The target is an antibiotic biosynthesis monooxygenase from Flavobacteriaceae.

Target sequence: METNCEVILKSEVKNSMVNNLMNFLDENLPNVRGFKGCLSVKILFNKETNEMVFYEEWISKNHHTDYIAFISNNGIMAKLAAFLTKAPEINYYHKLAI

Starting minibinder sequence: MLEEINAFYERFVRLLEFIGRKYNEDLEEVYEEAKNLYDELYRFYRKYSRRADPEEKKRFESLLQFLRQLKEAFEAAVRRQ

Folding the sequences together gives this model.
């Protein structure tokens, strides 16, 4: 069985912008969840560090990079980056069958 | 050197805004601006990196990685048009 692509995106949210980002995500998450190749998106947040982690499953890495390109080219990435203190860290994995 | 990395990040955000506006109008300009920021950041990081603490290095390297990915994607798109 072919394994899907697991994506861990780690970001740090500007302290003053946490509520604004939550509202932005509430509006925009259906778009990522409906994008070709997206299987799931789970969001974790640490209030003490303002770290927000996106744990995502995609059919392939290429489907995820297509999504990143799509939101870069239409300006959504710029809006997301304005909430963050630094560029997010993106790592790709395969789920082990254990 | 936190001030410098914060400044590069703000320039990156402005670049992303530029990309969103100009991608469909002038892809070559989008590529050149991404390349210019990447090259400047790369030269700065090579000069600064010996003095950076681990967190500063991580912030620079994450930004470099993201910019490199964008630059390479735009270069490929320019070649296809």
């Amino acid at each position: 069985m072919e394994t899907n692509c697991e994506v861990i995106l780690k970001s740090e949210v500007k302290n003053s912008m946490v509520n604004n980002l939550m509202n932005f995500l509430d509006e925009n998450l259906p778009n990522v969840r409906g994008f070709k190749g997206c299987l799931s998106v789970k969001i974790l947040f640490n209030k003490e560090t303002n770290e927000m982690v996106f744990y995502e499953e995609w059919i392939s890495k290429n489907h995820h990079t297509d999504y990143i390109a799509f939101i870069s080219n239409n300006g959504i990435m710029a809006k997301l980056a304005a909430f963050l203190t630094k560029a997010p860290e993106i790592n790709y994995y395969h789920k082990l069958a254990i | 050197m936190l001030e410098e990395i914060n400044a590069f990040y703000e320039r990156f955000v402005r670049l992303l805004e530029f990309i969103g506006r100009k991608y469909n109008e002038d892809l070559e300009e989008v590529y050149e601006e991404a390349k210019n920021l990447y090259d400047e950041l790369y030269r700065f990081y090579r000069k600064y990196s010996r003095r950076a603490d681990p967190e500063e290095k991580k912030r620079f390297e994450s930004l470099l990685q993201f910019l490199r990915q964008l630059k390479e994607a735009f270069e490929a798109a320019v070649r296809r048009q």

All structures and outcomes described here are computed predictions, not experimental measurements.

R59F replaces binder Arg59, which lies in helix 3 against the similarly charged target Lys86. One would expect this variant to bind more tightly than the starting design. Phe59 still rests on Lys86, so the gain probably comes from trading repulsion for a broad nonpolar face along the lysine's carbon chain. This becomes the working design.

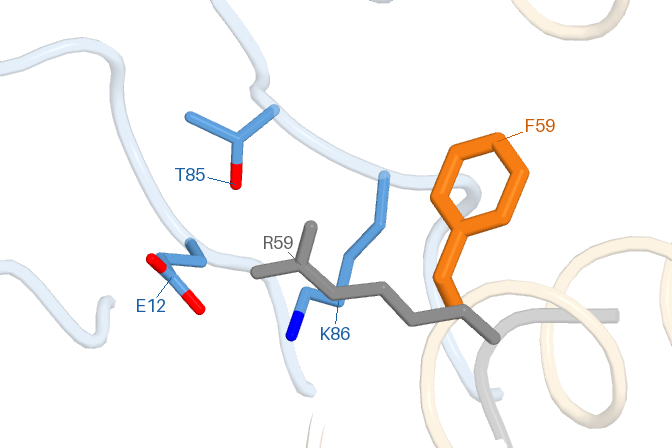
R59F beside target Glu12, Thr85 and Lys86, with the old side chain gray, the new one orange and target residues blue. Only one of the repeated predictions is pictured each time, with dashes for its possible hydrogen bonds; only those that persist from model to model count as bonds in the text.

L16M+Q69Y changes binder Leu16 in helix 1, which sits on target Met77 and Ala78, and Gln69 in helix 3, which grazes target Ile90 and Tyr92. Under these mutations, predicted affinity goes down. Met16 keeps the same partners, while Tyr69 meets target Thr65, Ile68 and Ile90 and hydrogen-bonds to Tyr92. These contacts do not explain the loss, and neither mutation is kept.

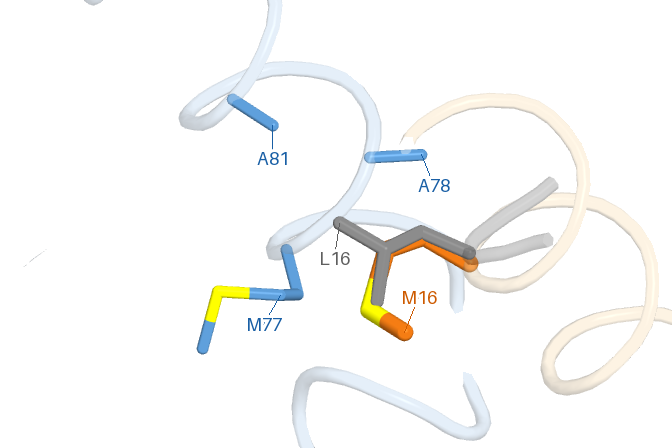
L16M with target Met77, Ala78 and Ala81.

Y9F+S62E alters two binder hydroxyls: Tyr9 in helix 1 hydrogen-bonds to the backbone of target Ala81, and Ser62 in helix 3 to that of Ala87. The modelled result is poorer binding. Both bonds disappear, and Glu62 forms a salt bridge with target Lys86 but lies near the negative Glu89. The bridge apparently cannot cover these costs, and the working design stands.

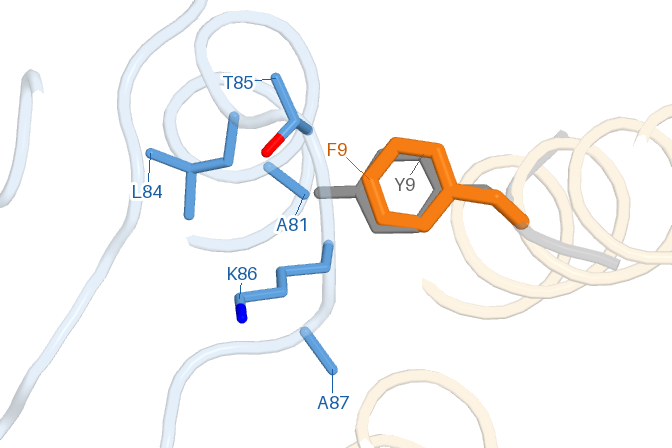
Y9F with target Ala81 and Leu84 through Ala87.

L16F+F59Y enlarges binder Leu16, next to target Met77 and Ala78, and adds a hydroxyl to binder Phe59, next to target Lys86. Against the working design, predicted binding is far worse. The binder has no reliable placement, so there are no contacts to explain the loss or separate the mutations. Both are dropped.

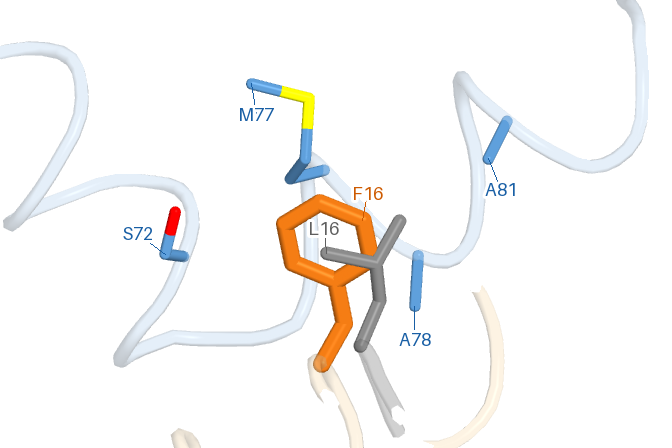
L16F with target Ser72, Met77, Ala78 and Ala81.

F12E puts an acid in place of binder Phe12, which leans from helix 1 onto target Ala87. Should this mutation be made, recognition is expected to deteriorate sharply. The complex becomes uncertain, plausibly because a charge is costly to bury against alanine. Phe12 stays.

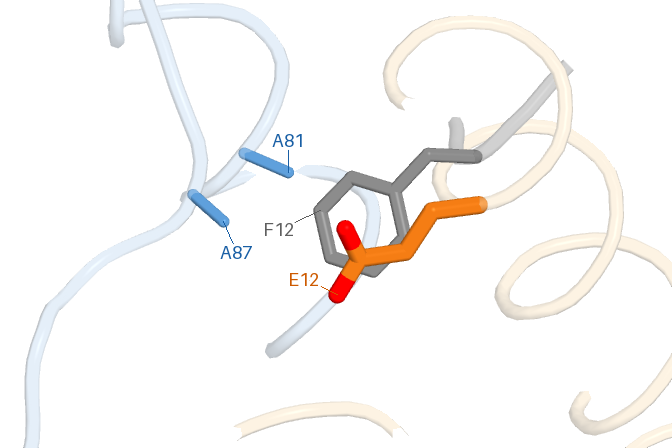
F12E with target Ala81 and Ala87.

I19Q+F66M changes binder Ile19 in helix 1, which touches target Ser72, and Phe66 in helix 3, which nestles among target Met77, Ala87, Pro88 and Ile90. One would expect much weaker binding than with the working design. No clear binding arrangement emerges. Losing a rigid ring from that hydrophobic patch may be responsible, although the polar Gln19 could also contribute. The pair is discarded.

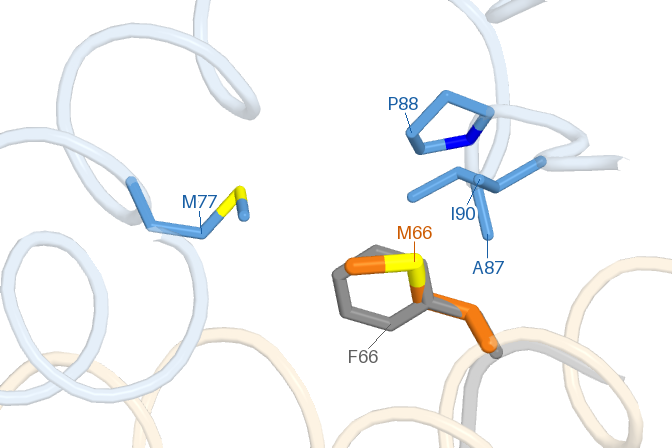
F66M with target Met77, Ala87, Pro88 and Ile90.

L16F+F66V adds a ring at binder Leu16 and removes one at Phe66, both of which contact target Met77. Under this exchange, computed affinity falls steeply. Phe16 touches target Ser72 and Met77 but not Ala78, Val66 retains only target Ile90, and binder Tyr9 loses much of its packing. A ring on helix 1 seems a poor substitute for the one on helix 3, and the working design is unchanged.

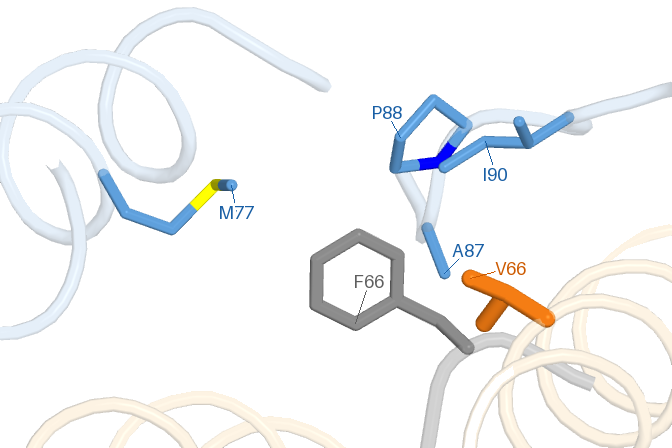
F66V with target Met77, Ala87, Pro88 and Ile90.

N24L replaces binder Asn24, a helix 1 residue with no consistent target partner. The prediction for this variant is that it binds worse. Leu24 only brushes target Asn73, and binder Val13 loses contact with target Ala81. Leucine probably finds little to bury at this polar edge, and Asn24 remains.

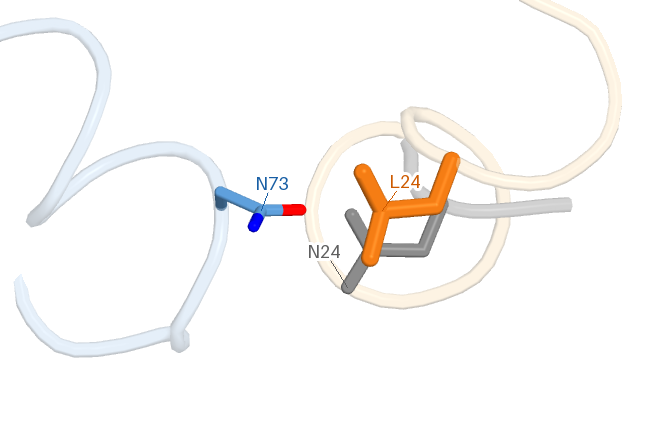
N24L with target Asn73.

S62F places a large ring where binder Ser62 hydrogen-bonds to the backbone of target Ala87. Relative to the working design, modelled binding is far worse. The binder cannot be placed with confidence. Such a close approach to the backbone likely suits a small hydrogen-bonding residue, consistent with the earlier Glu62 variant. Ser62 is retained.

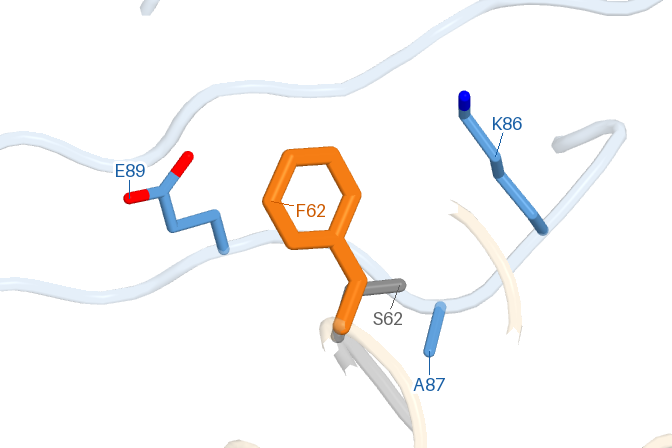
S62F with target Lys86, Ala87 and Glu89.

F12V shrinks binder Phe12, the ring on target Ala87, while keeping it nonpolar. If this change is made, recognition is predicted to deteriorate. Val12 makes no lasting target contact, and binder Tyr9 trades packing against target Ala81 and Leu84 for Ala87. Position 12 appears to need reach as well as hydrophobicity, and the mutation is dropped.

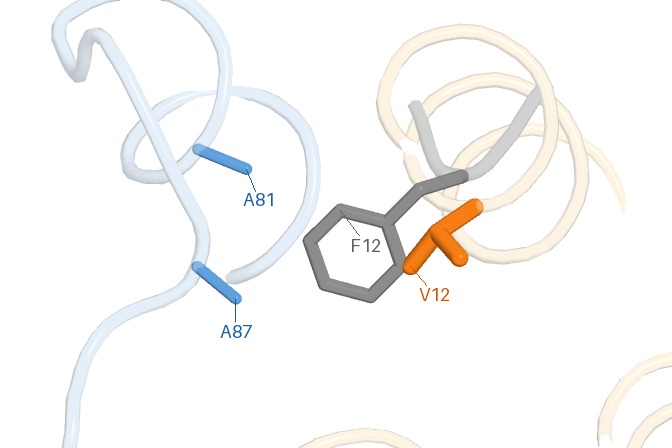
F12V with target Ala81 and Ala87.

G20Y adds a side chain at binder Gly20, where helix 1 skims target Ser72, Asn73 and Gly75. One would expect this variant to bind more weakly. Tyr20 does lie against target Asn74 and Gly75, so contacts alone do not account for the decline; the space may be too tight for a ring. Gly20 stays.

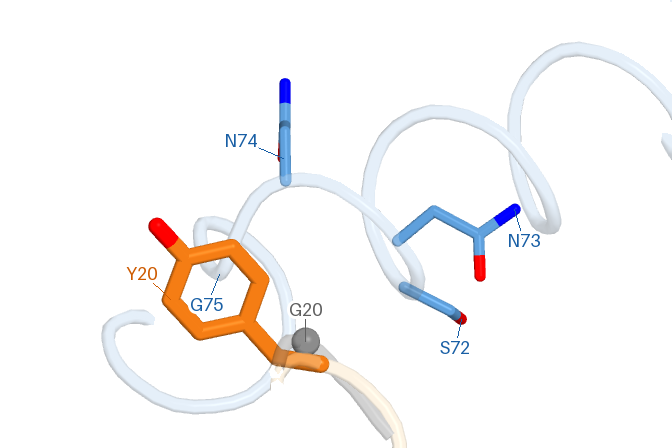
G20Y with target Ser72 through Gly75.

V13L+K58S changes binder Val13 in helix 1, resting on target Ala81, and Lys58 in helix 3, close to the positive target Lys86. Under these mutations, predicted affinity goes up. Leu13 spans target Ala81 and Ala82, and Ser58 hydrogen-bonds to Lys86. Fuller packing, relief of repulsion or both may be responsible. The pair enters the working design.

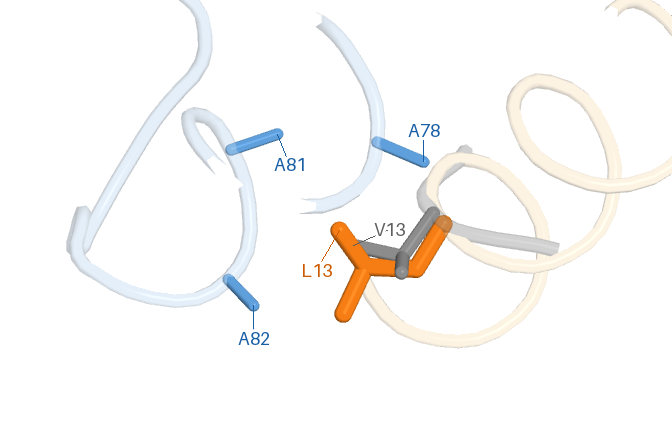
V13L with target Ala78, Ala81 and Ala82.

Y9V+Q65K replaces binder Tyr9, which bonds to the backbone of target Ala81 and lies along Leu84 through Lys86, and Gln65 in helix 3, which bonds to the backbone of target Ile90. The computed result is much poorer binding. No dependable complex is found. Valine lacks tyrosine's reach and hydroxyl, and lysine cannot accept a hydrogen bond as glutamine can, so either could be at fault. Neither is kept.

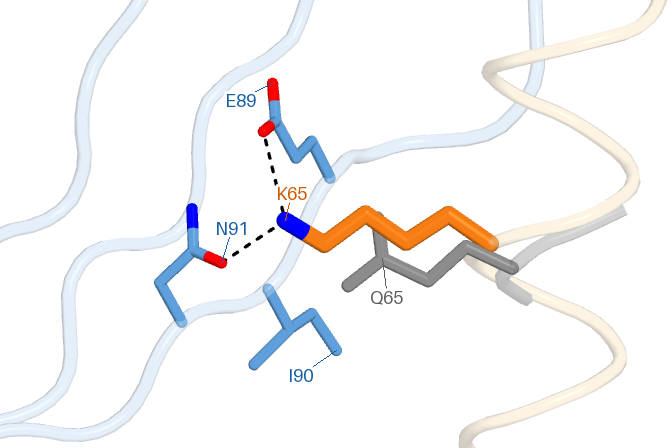
Q65K with target Glu89, Ile90 and Asn91.

Q65F+L70F puts rings at binder Gln65, bonded to the target Ile90 backbone, and Leu70, which lightly touches target Ser72. Against the working design, predicted binding is far worse. Phe70 settles on Ser72, but Phe65 finds no stable partner. Binder Ser62 also loses its bond to target Ala87, and binder Phe66 its contact with Ile90. The missing backbone bonds are a likely cause, though neither mutation is tested alone. Both are dropped.

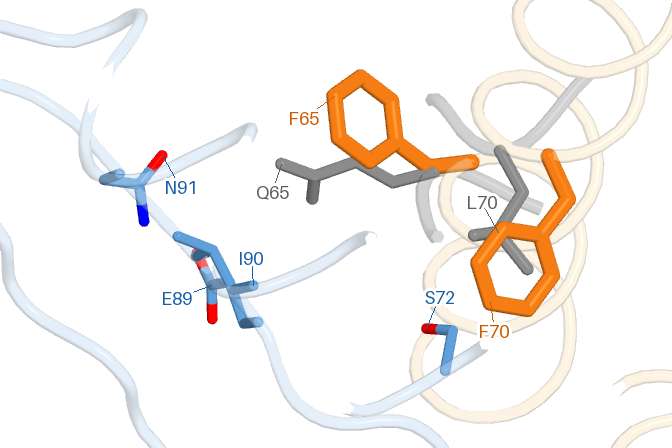
Q65F+L70F with target Ser72, Glu89, Ile90 and Asn91.

F59Q swaps binder Phe59, lying on target Lys86, for a neutral amide. Should it be made, recognition is expected to deteriorate greatly. Gln59 still touches Lys86, but binder Tyr9 and Phe12 lose packing along the same target loop. This suggests that the ring contributes something beyond removing arginine's charge. Phe59 remains.

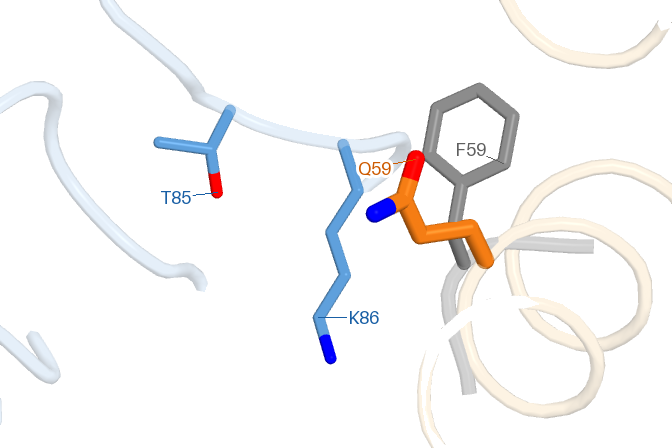
F59Q with target Thr85 and Lys86.

F12W+A73I enlarges binder Phe12, on target Ala87, and Ala73 in helix 3, which has no regular target contact. One would expect this variant to bind far more tightly than the working design. Trp12 covers target Ala81, Lys86, Ala87 and Pro88, while Ile73 reaches target Thr65 and Ile68. Binder Tyr9 exchanges its Ala81 hydrogen bond for bonds to target Lys14 and the Leu84 backbone. Both mutations plausibly bury more nonpolar surface, though their shares are unknown, and both are kept.

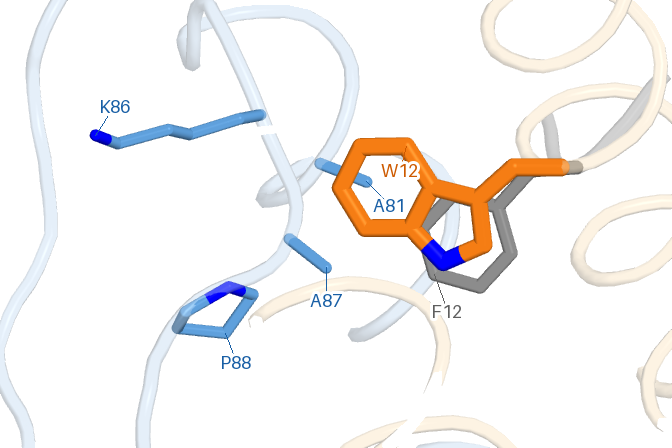
F12W with target Ala81, Lys86, Ala87 and Pro88.

The best design overall carries F12W+V13L+K58S+R59F+A73I. It has a confidently modelled interface and is predicted to bind far better than the start.

Final sequence: MLEEINAFYERWLRLLEFIGRKYNEDLEEVYEEAKNLYDELYRFYRKYSRRADPEEKSFFESLLQFLRQLKEIFEAAVRRQ

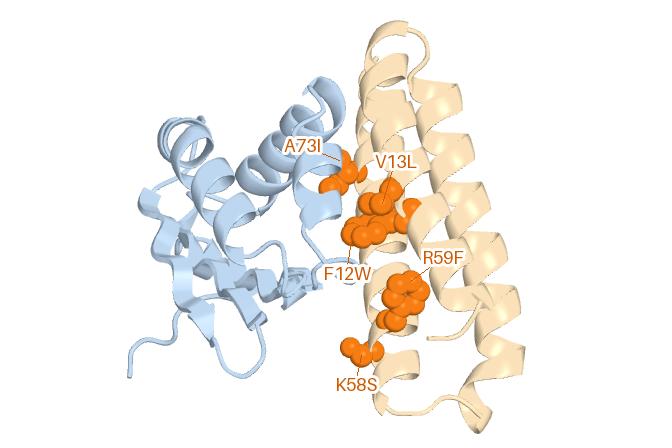
The final complex, with the target pale blue, the binder pale orange and side chains that differ from the start as orange spheres.

For this target, the predictions favor a hydrophobic center edged by hydrogen bonds. Binder Trp12 and Phe66 supply large rings over target Ala87 and Pro88. Binder Leu13 and Leu16 provide aliphatic packing on target Met77, Ala78 and Ala81, and binder Ile73 extends it to target Thr65 and Ile68. Around them, binder Tyr9, the small Ser62, Gln65 and Gln69 offer hydroxyls and amides to the target backbone. Near target Lys86, the preferred binder residues are uncharged: serine at 58 and phenylalanine at 59. Several of these preferences rest on paired mutations and are correspondingly less certain.

On the binder, the predictions disfavor positive charge facing Lys86, a small or acidic residue at 12, bulk at 20 or 62, and leucine at 24. Variants that give up the Phe66 ring or the polar groups bonding to the target backbone also fare worse, even when they add contacts elsewhere.